# Editing a nanobody against DnaJ

The target was the molecular chaperone DnaJ from Verrucomicrobiota, possibly a single domain of it.

Target sequence: MASRAEQFQVLVTGQPQNSLFRFSLAQALLNEARAAESVPHFEFCVASKSDWMMPRILLGKVLLQLGRTTEAKPLLGAALQLAIEQQHEEPERELRAILADI

Starting nanobody and first template, numbered sequentially: DVQLVESGGGLVQPGGSLRLSCAASGFTFDDYVMSWFRQAPGKEREFIGAISGLGGGTYYADSEKGRFTISRDNSKNTLYLQMNSLRPEDTAVYYCAATWNGFLDDADKYYYWGQGTLVTVSS

Here is the predicted structure of the unmutated complex.
């Protein structure tokens, strides 16, 4: 059986510019312990839309996991601003805690 | 106080069309992936399709390709399902759902659900 990442990879291969499919693939890769492979797909999502909070959160967290803290900080800061503007209270609390620790 | 409220269901003849609406409130609609599911009597909930709030496009279940169109109007916080060429097997309760998760066709990954609207396709 194909994994979720393999299933979404087929969709991305067919439509490489579809940012929803990229997001689904990135999230599946992360859930399957393939965090480094998720990075270019989350980066595509971040580049595709300036007000998309979740890819910024997830890319920021992945970058922290990979030891790339200097790159993670601006993403997490942008995600916090989006959480505040979009009134997402739980992400806001989580992001404030993450940013205070790094 | 998240609410998703479906409307537009009803009785329709085979071959007919219906447009369902889902009015959303209590969250920032633009940020969520919105989806339609349906559940026929005695069956499990079935994924129809999903649409990104942020320009990422649509994704449809293979079984529904070509007949159903998902769209959204972010200025009205409303999700739509246009159903054409309806068949008796399309009879079901139709639900809208919202997630920020990327597992588009997995009902267990959706955080908010509407109450459903009944569509009956019958002579």
């Amino acid at each position: 059986m194909a994994s979720r990442a393999e299933q979404f990879q087929v969709l991305v291969t067919g439509q490489p510019q579809n940012s929803l499919f990229r997001f689904s693939l990135a999230q599946a890769l992360l859930n399957e312990a393939r965090a480094a492979e998720s990075v270019p797909h989350f980066e595509f999502c971040v580049a595709s839309k300036s007000d998309w909070m979740m890819p910024r959160i997830l890319l920021g967290k992945v970058l922290l996991q990979l030891g790339r803290t200097t790159e993670a900080k601006p993403l997490l800061g942008a995600a916090l601003q989006l959480a505040i503007e979009q009134q997402h209270e739980e992400p806001e609390r989580e992001l404030r805690a993450i940013l205070a620790d790094i | 106080d998240v609410q998703l409220v479906e409307s537009g269901g009803g009785l329709v003849q085979p071959g007919g069309s219906l447009r369902l609406s889902c009015a959303a409130s209590g969250f920032t609609f633009d940020d969520y992936v919105m989806s339609w599911f349906r559940q026929a009597p005695g069956k499990e909930r079935e994924f129809i399709g999903a649409i990104s709030g942020l320009g990422g496009g649509t994704y449809y279940a293979d079984s529904e390709k070509g007949r159903f169109t998902i769209s959204r109007d972010n200025s009205k916080n409303t999700l739509y399902l246009q159903m054409n060429s309806l068949r008796p097997e399309d009879t079901a309760v139709y639900y809208c759902a919202a997630t920020w998760n990327g597992f588009l066709d997995d009902a267990d990954k959706y955080y908010y659900w509407g109450q459903g609207t009944l569509v009956t396709v019958s002579s």

Every structure and outcome here was computed, not measured.

## 1. G55R and N101Y

The first mutant carried G55R and N101Y, and its predicted binding was weaker than the template's. The nanobody's G55, in CDR2, had grazed target S19, while N101, in CDR3, had brushed target F23 and Q27. The mutant could not be placed reliably, perhaps because the larger side chains lacked room.

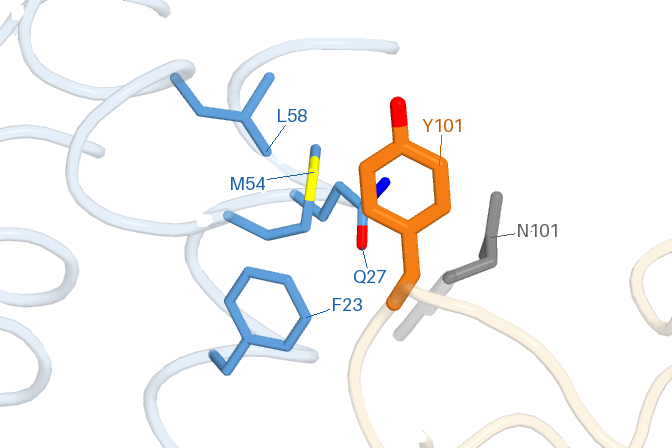
N101Y overlaid on the template's pose near target F23, Q27 and M54, with the old side chain gray, the new one orange and target residues blue. Here and below, any dashes link polar atoms that lie close in one sampled model; some don't hold up in repeat predictions, and the text doesn't count them.

## 2. S52L and L54G

With S52L and L54G, predicted affinity decreased. In CDR2, S52 had rested against target L20, and L54 against target K49 and W52. No dependable pose emerged, though glycine would be expected to forfeit the leucine's packing.

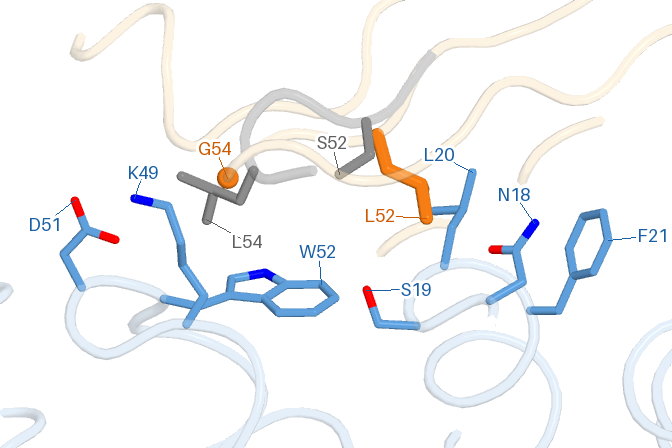
S52L and L54G overlaid on the template's pose near target L20, K49 and W52.

## 3. G56A and T58S

The G56A and T58S mutant showed essentially unchanged predicted binding, so the template stayed. In CDR2, G56's backbone hydrogen bond to target N18 gave way to light contact, and position 58 remained peripheral. New packing between the nanobody's L104 and target F8 may have offset the lost bond.

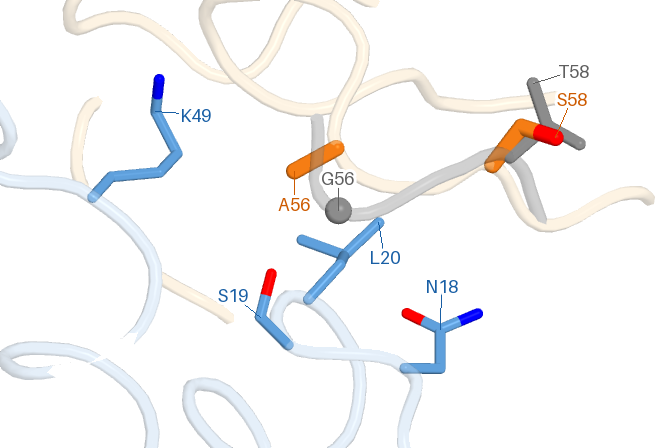
G56A and T58S beside target N18, S19 and L20.

## 4. S52D, L54G and F103G

Adopting S52D, L54G and F103G was predicted to loosen the hold on DnaJ. Besides altering CDR2 beside target L20, K49 and W52, these edits removed the CDR3 ring that had lain against target R4, F8, A28 and N31. The mutant's placement was uncertain, plausibly because so much nonpolar surface was gone.

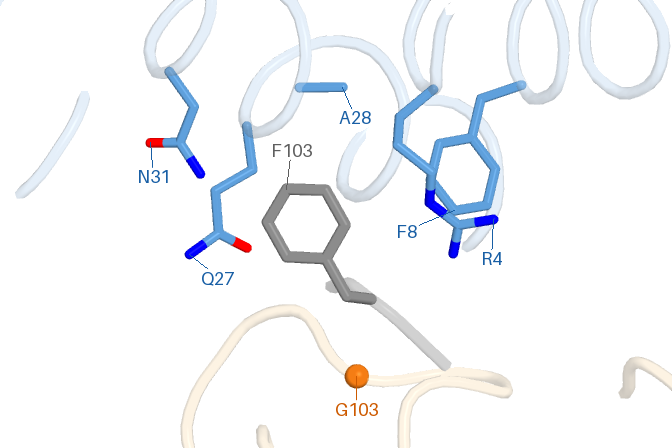
F103G overlaid on the template's pose near target R4, F8, A28 and N31.

## 5. D31Y and G57S

Next came D31Y with G57S, and modelled binding was stronger than the template's. In CDR1, D31 had hydrogen-bonded to target Q86 and H88. Tyrosine instead packed against target D51 and Q86 and hydrogen-bonded to D51, an acidic partner better suited to a hydroxyl than to another carboxylate. In CDR2, S57 settled against target L20, which glycine had only skimmed.

The nanobody's Y32 also gained a hydrogen bond to target H88, while S52, L54 and G56 lost interactions with target L20, W52 and N18, respectively. Either edit could have driven the net gain, and both entered the template.

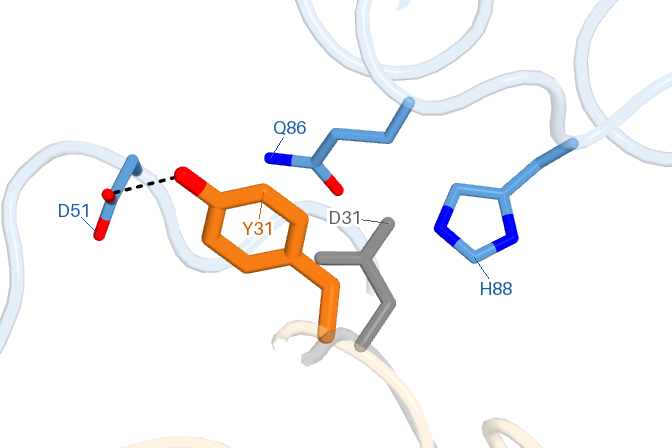
D31Y beside target D51, Q86 and H88.

## 6. D30S, S52D and N101Q

Predicted affinity fell sharply with D30S, S52D and N101Q. In the new template, D30 had no lasting target contact, S52 grazed target L20, and N101 hydrogen-bonded to target Q27. A longer amide might have disturbed that bond, but without a reliable pose the cause remained open.

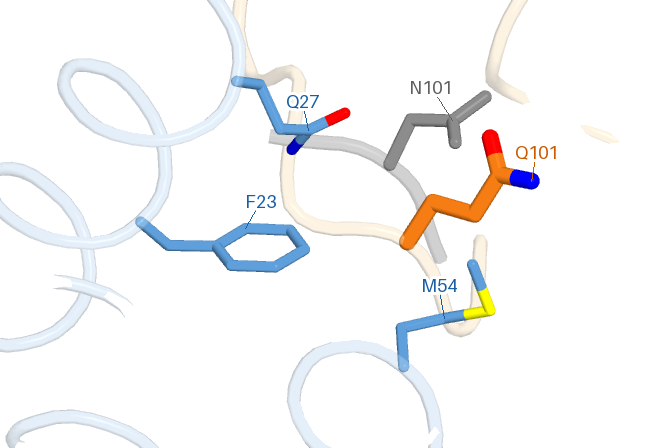
N101Q beside target F23, Q27 and M54.

## 7. V33I and N101Q

The V33I and N101Q mutant showed about the same computed binding as the template and was not kept. Isoleucine's extra carbon brought CDR1 snugly against target L20, and the nanobody's S52 regained its packing there. Q101 lost the hydrogen bond to target Q27, so gains and losses may have cancelled.

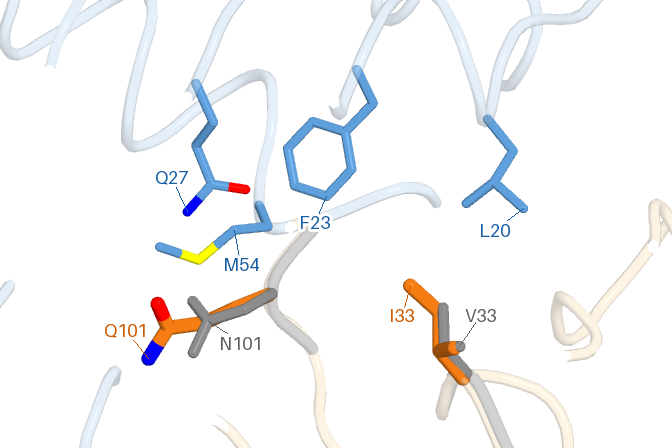
V33I and N101Q beside target L20, F23 and Q27.

## 8. Y32H, F103E and L104V

With Y32H, F103E and L104V, DnaJ was expected to be held far more weakly. The nanobody's Y32 had engaged target H88, F103 had covered target F8, Q27, A28 and N31, and L104 had leaned on target L20. No trustworthy pose resulted. Putting a charge on a partly nonpolar patch was a plausible cause, although the other edits could have contributed.

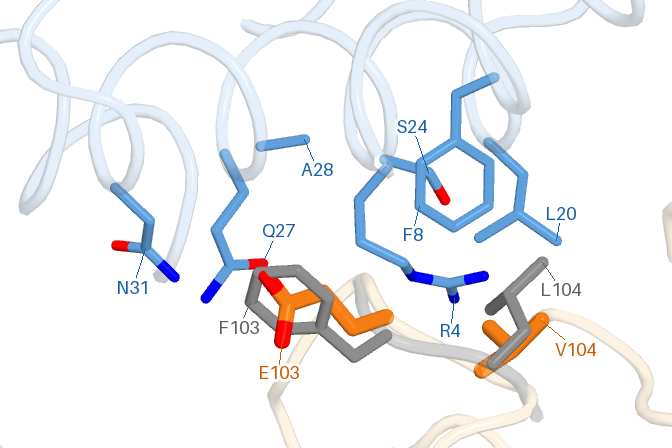
F103E and L104V overlaid on the template's pose near target F8, L20, A28 and N31.

## 9. V33I and S52D

This mutant paired V33I with S52D, and its predicted binding exceeded the template's. Both nanobody positions went from skimming target L20 to packing against it. Isoleucine is a natural partner for leucine, whereas the contacts offered no clear reason to favor aspartate's charge. Neither edit was tested alone, and both joined the template.

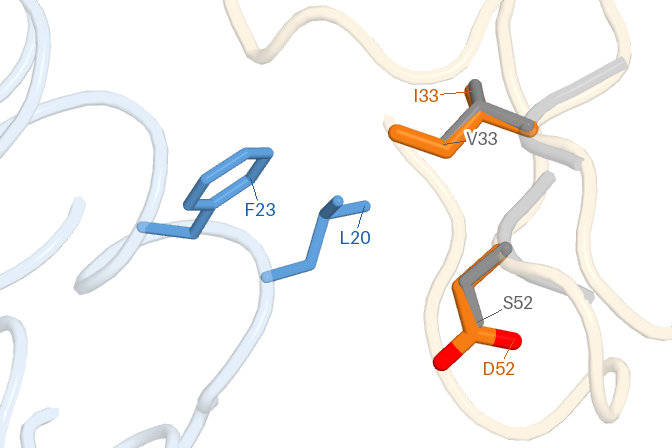
V33I and S52D beside target L20 and F23.

## 10. L54S and N101Q

Computed affinity decreased with L54S and N101Q. The short serine kept only a trace of leucine's contact with target K49. Q101 reached target M54, but the nanobody's F103 lost its packing against target F8. The losses apparently outweighed the new contact.

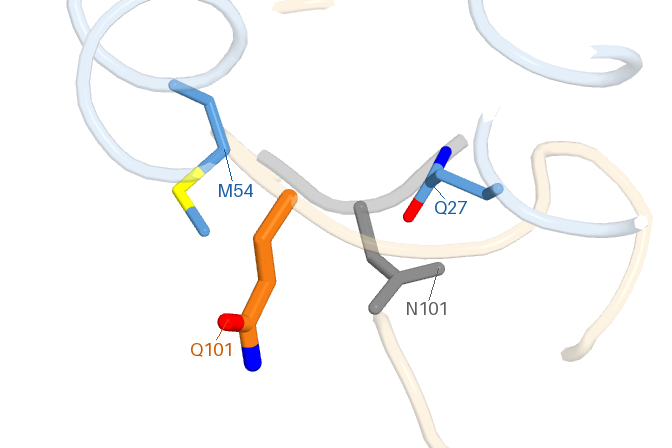
N101Q beside target Q27 and M54.

## 11. W100I and F103N

The W100I and F103N mutant showed greatly reduced predicted binding. In CDR3, W100 had sat against target M54 and P91, and F103 against target F8, Q27, A28 and N31. Neither replacement kept a stable contact, and the nanobody took a different pose, suggesting that one or both rings had anchored it.

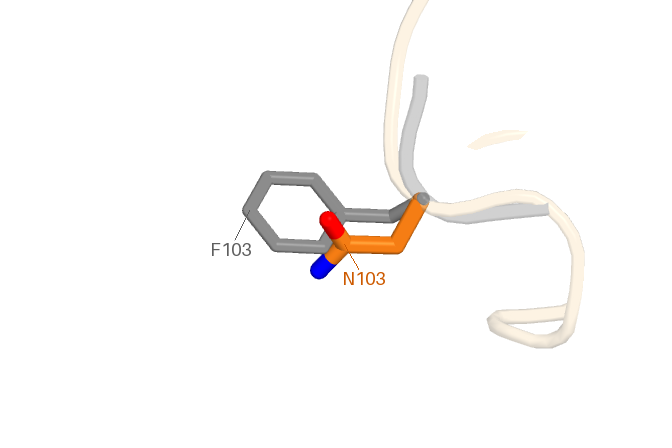
F103N with the template overlaid on the new pose, where no target residue is close enough to draw.

## 12. Y59M and G102H

Adopting Y59M and G102H was predicted to weaken the grip severely. Y59, in CDR2, had covered target L11 and F21, while G102's backbone, in CDR3, had hydrogen-bonded to target S24 and Q27. The mutant could not be positioned with confidence. Histidine may have obstructed that close approach to the helix, and losing the tyrosine ring may also have mattered.

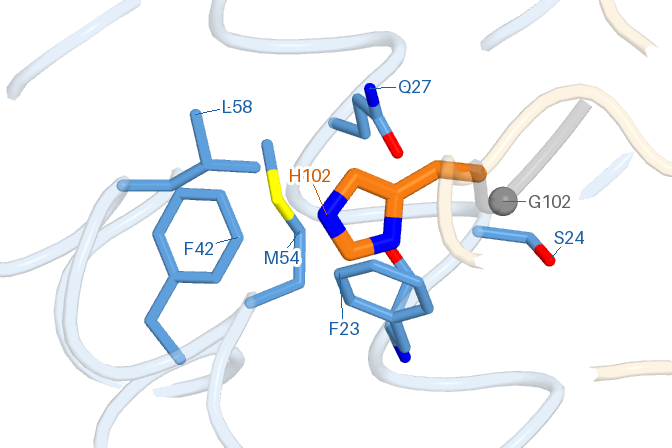
G102H overlaid on the template's pose near target F23, S24 and Q27.

## 13. D30S, N101Q and Y111N

For D30S, N101Q and Y111N together, modelled binding was weaker than the template's. Nanobody positions 30 and 111 had no persistent target contact before or after, and position 101 still brushed target F23 and Q27. Those contacts explained little, but the nanobody's F103 again lost its packing against target F8, hinting at an indirect effect.

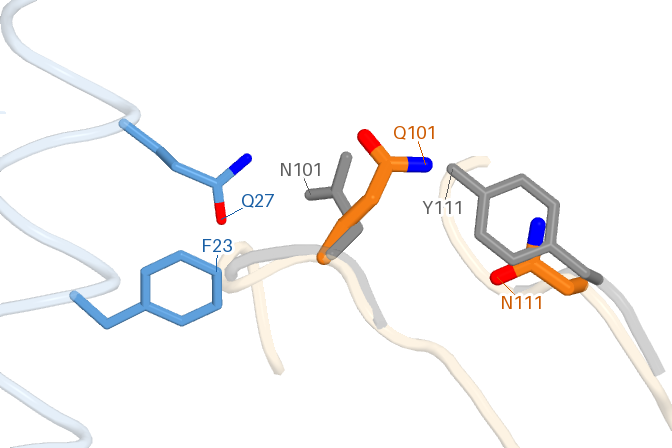
N101Q and Y111N, shown with target F23 and Q27.

## 14. N101E and G102S

Predicted affinity dropped steeply with N101E and G102S. N101 had touched target F23 and Q27 only lightly, but G102 had supplied backbone hydrogen bonds to target S24 and Q27. As in mutant 12, no reliable pose emerged, consistent with a need for glycine's small size or flexibility, though the new charge could also have hurt.

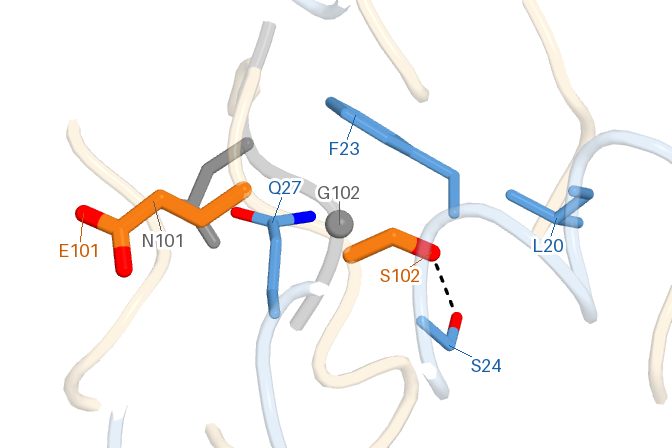
N101E and G102S beside target F23, S24 and Q27.

## 15. D30S, L54S and N101Q

The D30S, L54S and N101Q mutant showed much poorer predicted binding. Both serines merely grazed target K49, where L54 had packed, and Q101 only brushed target F23. The hydrogen bond to target N18 passed from the nanobody's S57 to the T58 backbone, and W100 gained contact with target H88. Only D30S separated this from mutant 10, so it seemed to deepen the loss, for reasons the contacts left unclear.

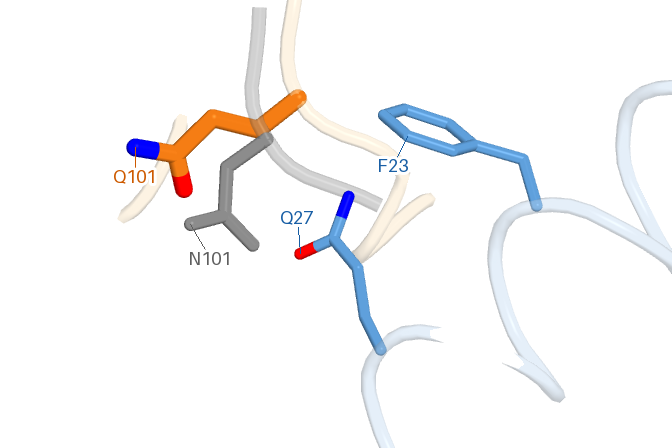
N101Q beside target F23 and Q27.

## 16. F27N, L54W and S57M

With F27N, L54W and S57M, DnaJ was expected to be held far more tightly. Where leucine had met only target K49, W54 spread across target K49, D51 and W52 and hydrogen-bonded to D51. Tryptophan's broad ring and NH donor seemed well matched to this loop.

M57 traded serine's hydrogen bond to target N18 for packing there and stayed against target L20, while N27, in CDR1, just reached target Q87. The nanobody's I33 and W100 also gained packing against target F23 and H88, respectively. No single edit could be credited, and all three were kept.

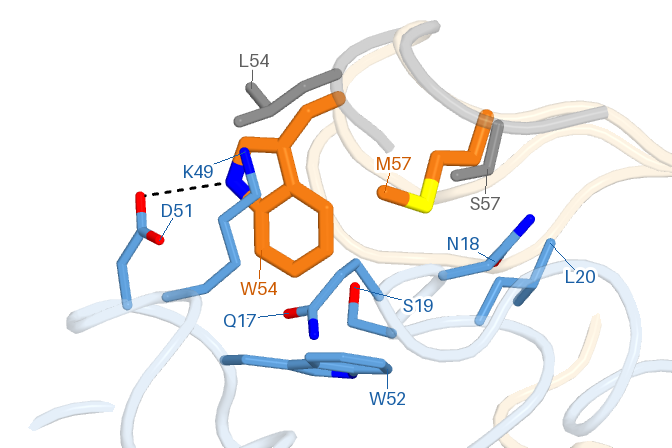
L54W and S57M beside target N18, L20, K49, D51 and W52.

## What DnaJ wants from a binder

Mutant 16 was the best design overall, with a confidently modelled interface and far stronger predicted binding than the start. It carried F27N, D31Y, V33I, S52D, L54W and G57M.

Final sequence: DVQLVESGGGLVQPGGSLRLSCAASGNTFDYYIMSWFRQAPGKEREFIGAIDGWGGMTYYADSEKGRFTISRDNSKNTLYLQMNSLRPEDTAVYYCAATWNGFLDDADKYYYWGQGTLVTVSS

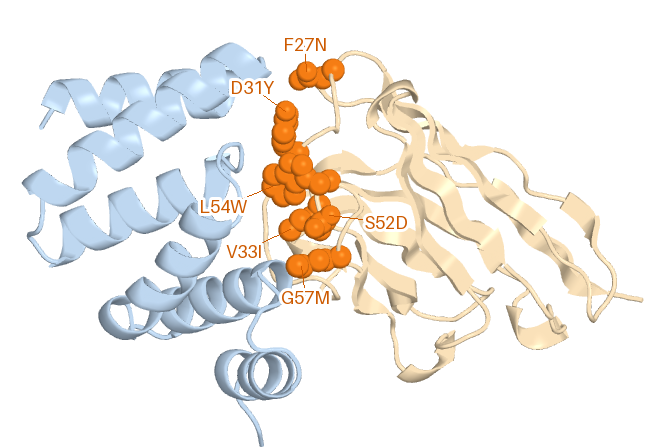
The final complex, with the target pale blue, the nanobody pale orange and side chains that differ from the start as orange spheres.

The predictions favored preserving CDR3: aromatic W100 against target M53, M54 and H88, tiny G102 bonding through its backbone to target S24 and Q27, and aromatic F103 against target R4, F8, Q27, A28 and N31. The nanobody's D105 formed a salt bridge with target R4 but was never varied.

They also favored fuller packing from CDR1 and CDR2. Nonpolar I33 and M57 joined D52 and CDR3's L104 around target L20, and Y59 covered target L11 and F21. Rings that can donate hydrogen bonds, Y31 and W54, met the target loop around D51.

Predicted binding fell whenever a mutant shrank nanobody residue 54, gave residue 102 a side chain, or removed the ring at 100 or 103, and no mutant that replaced D30 or N101 improved. Because these edits always came with others, they are patterns to avoid, with the cost of each still uncertain.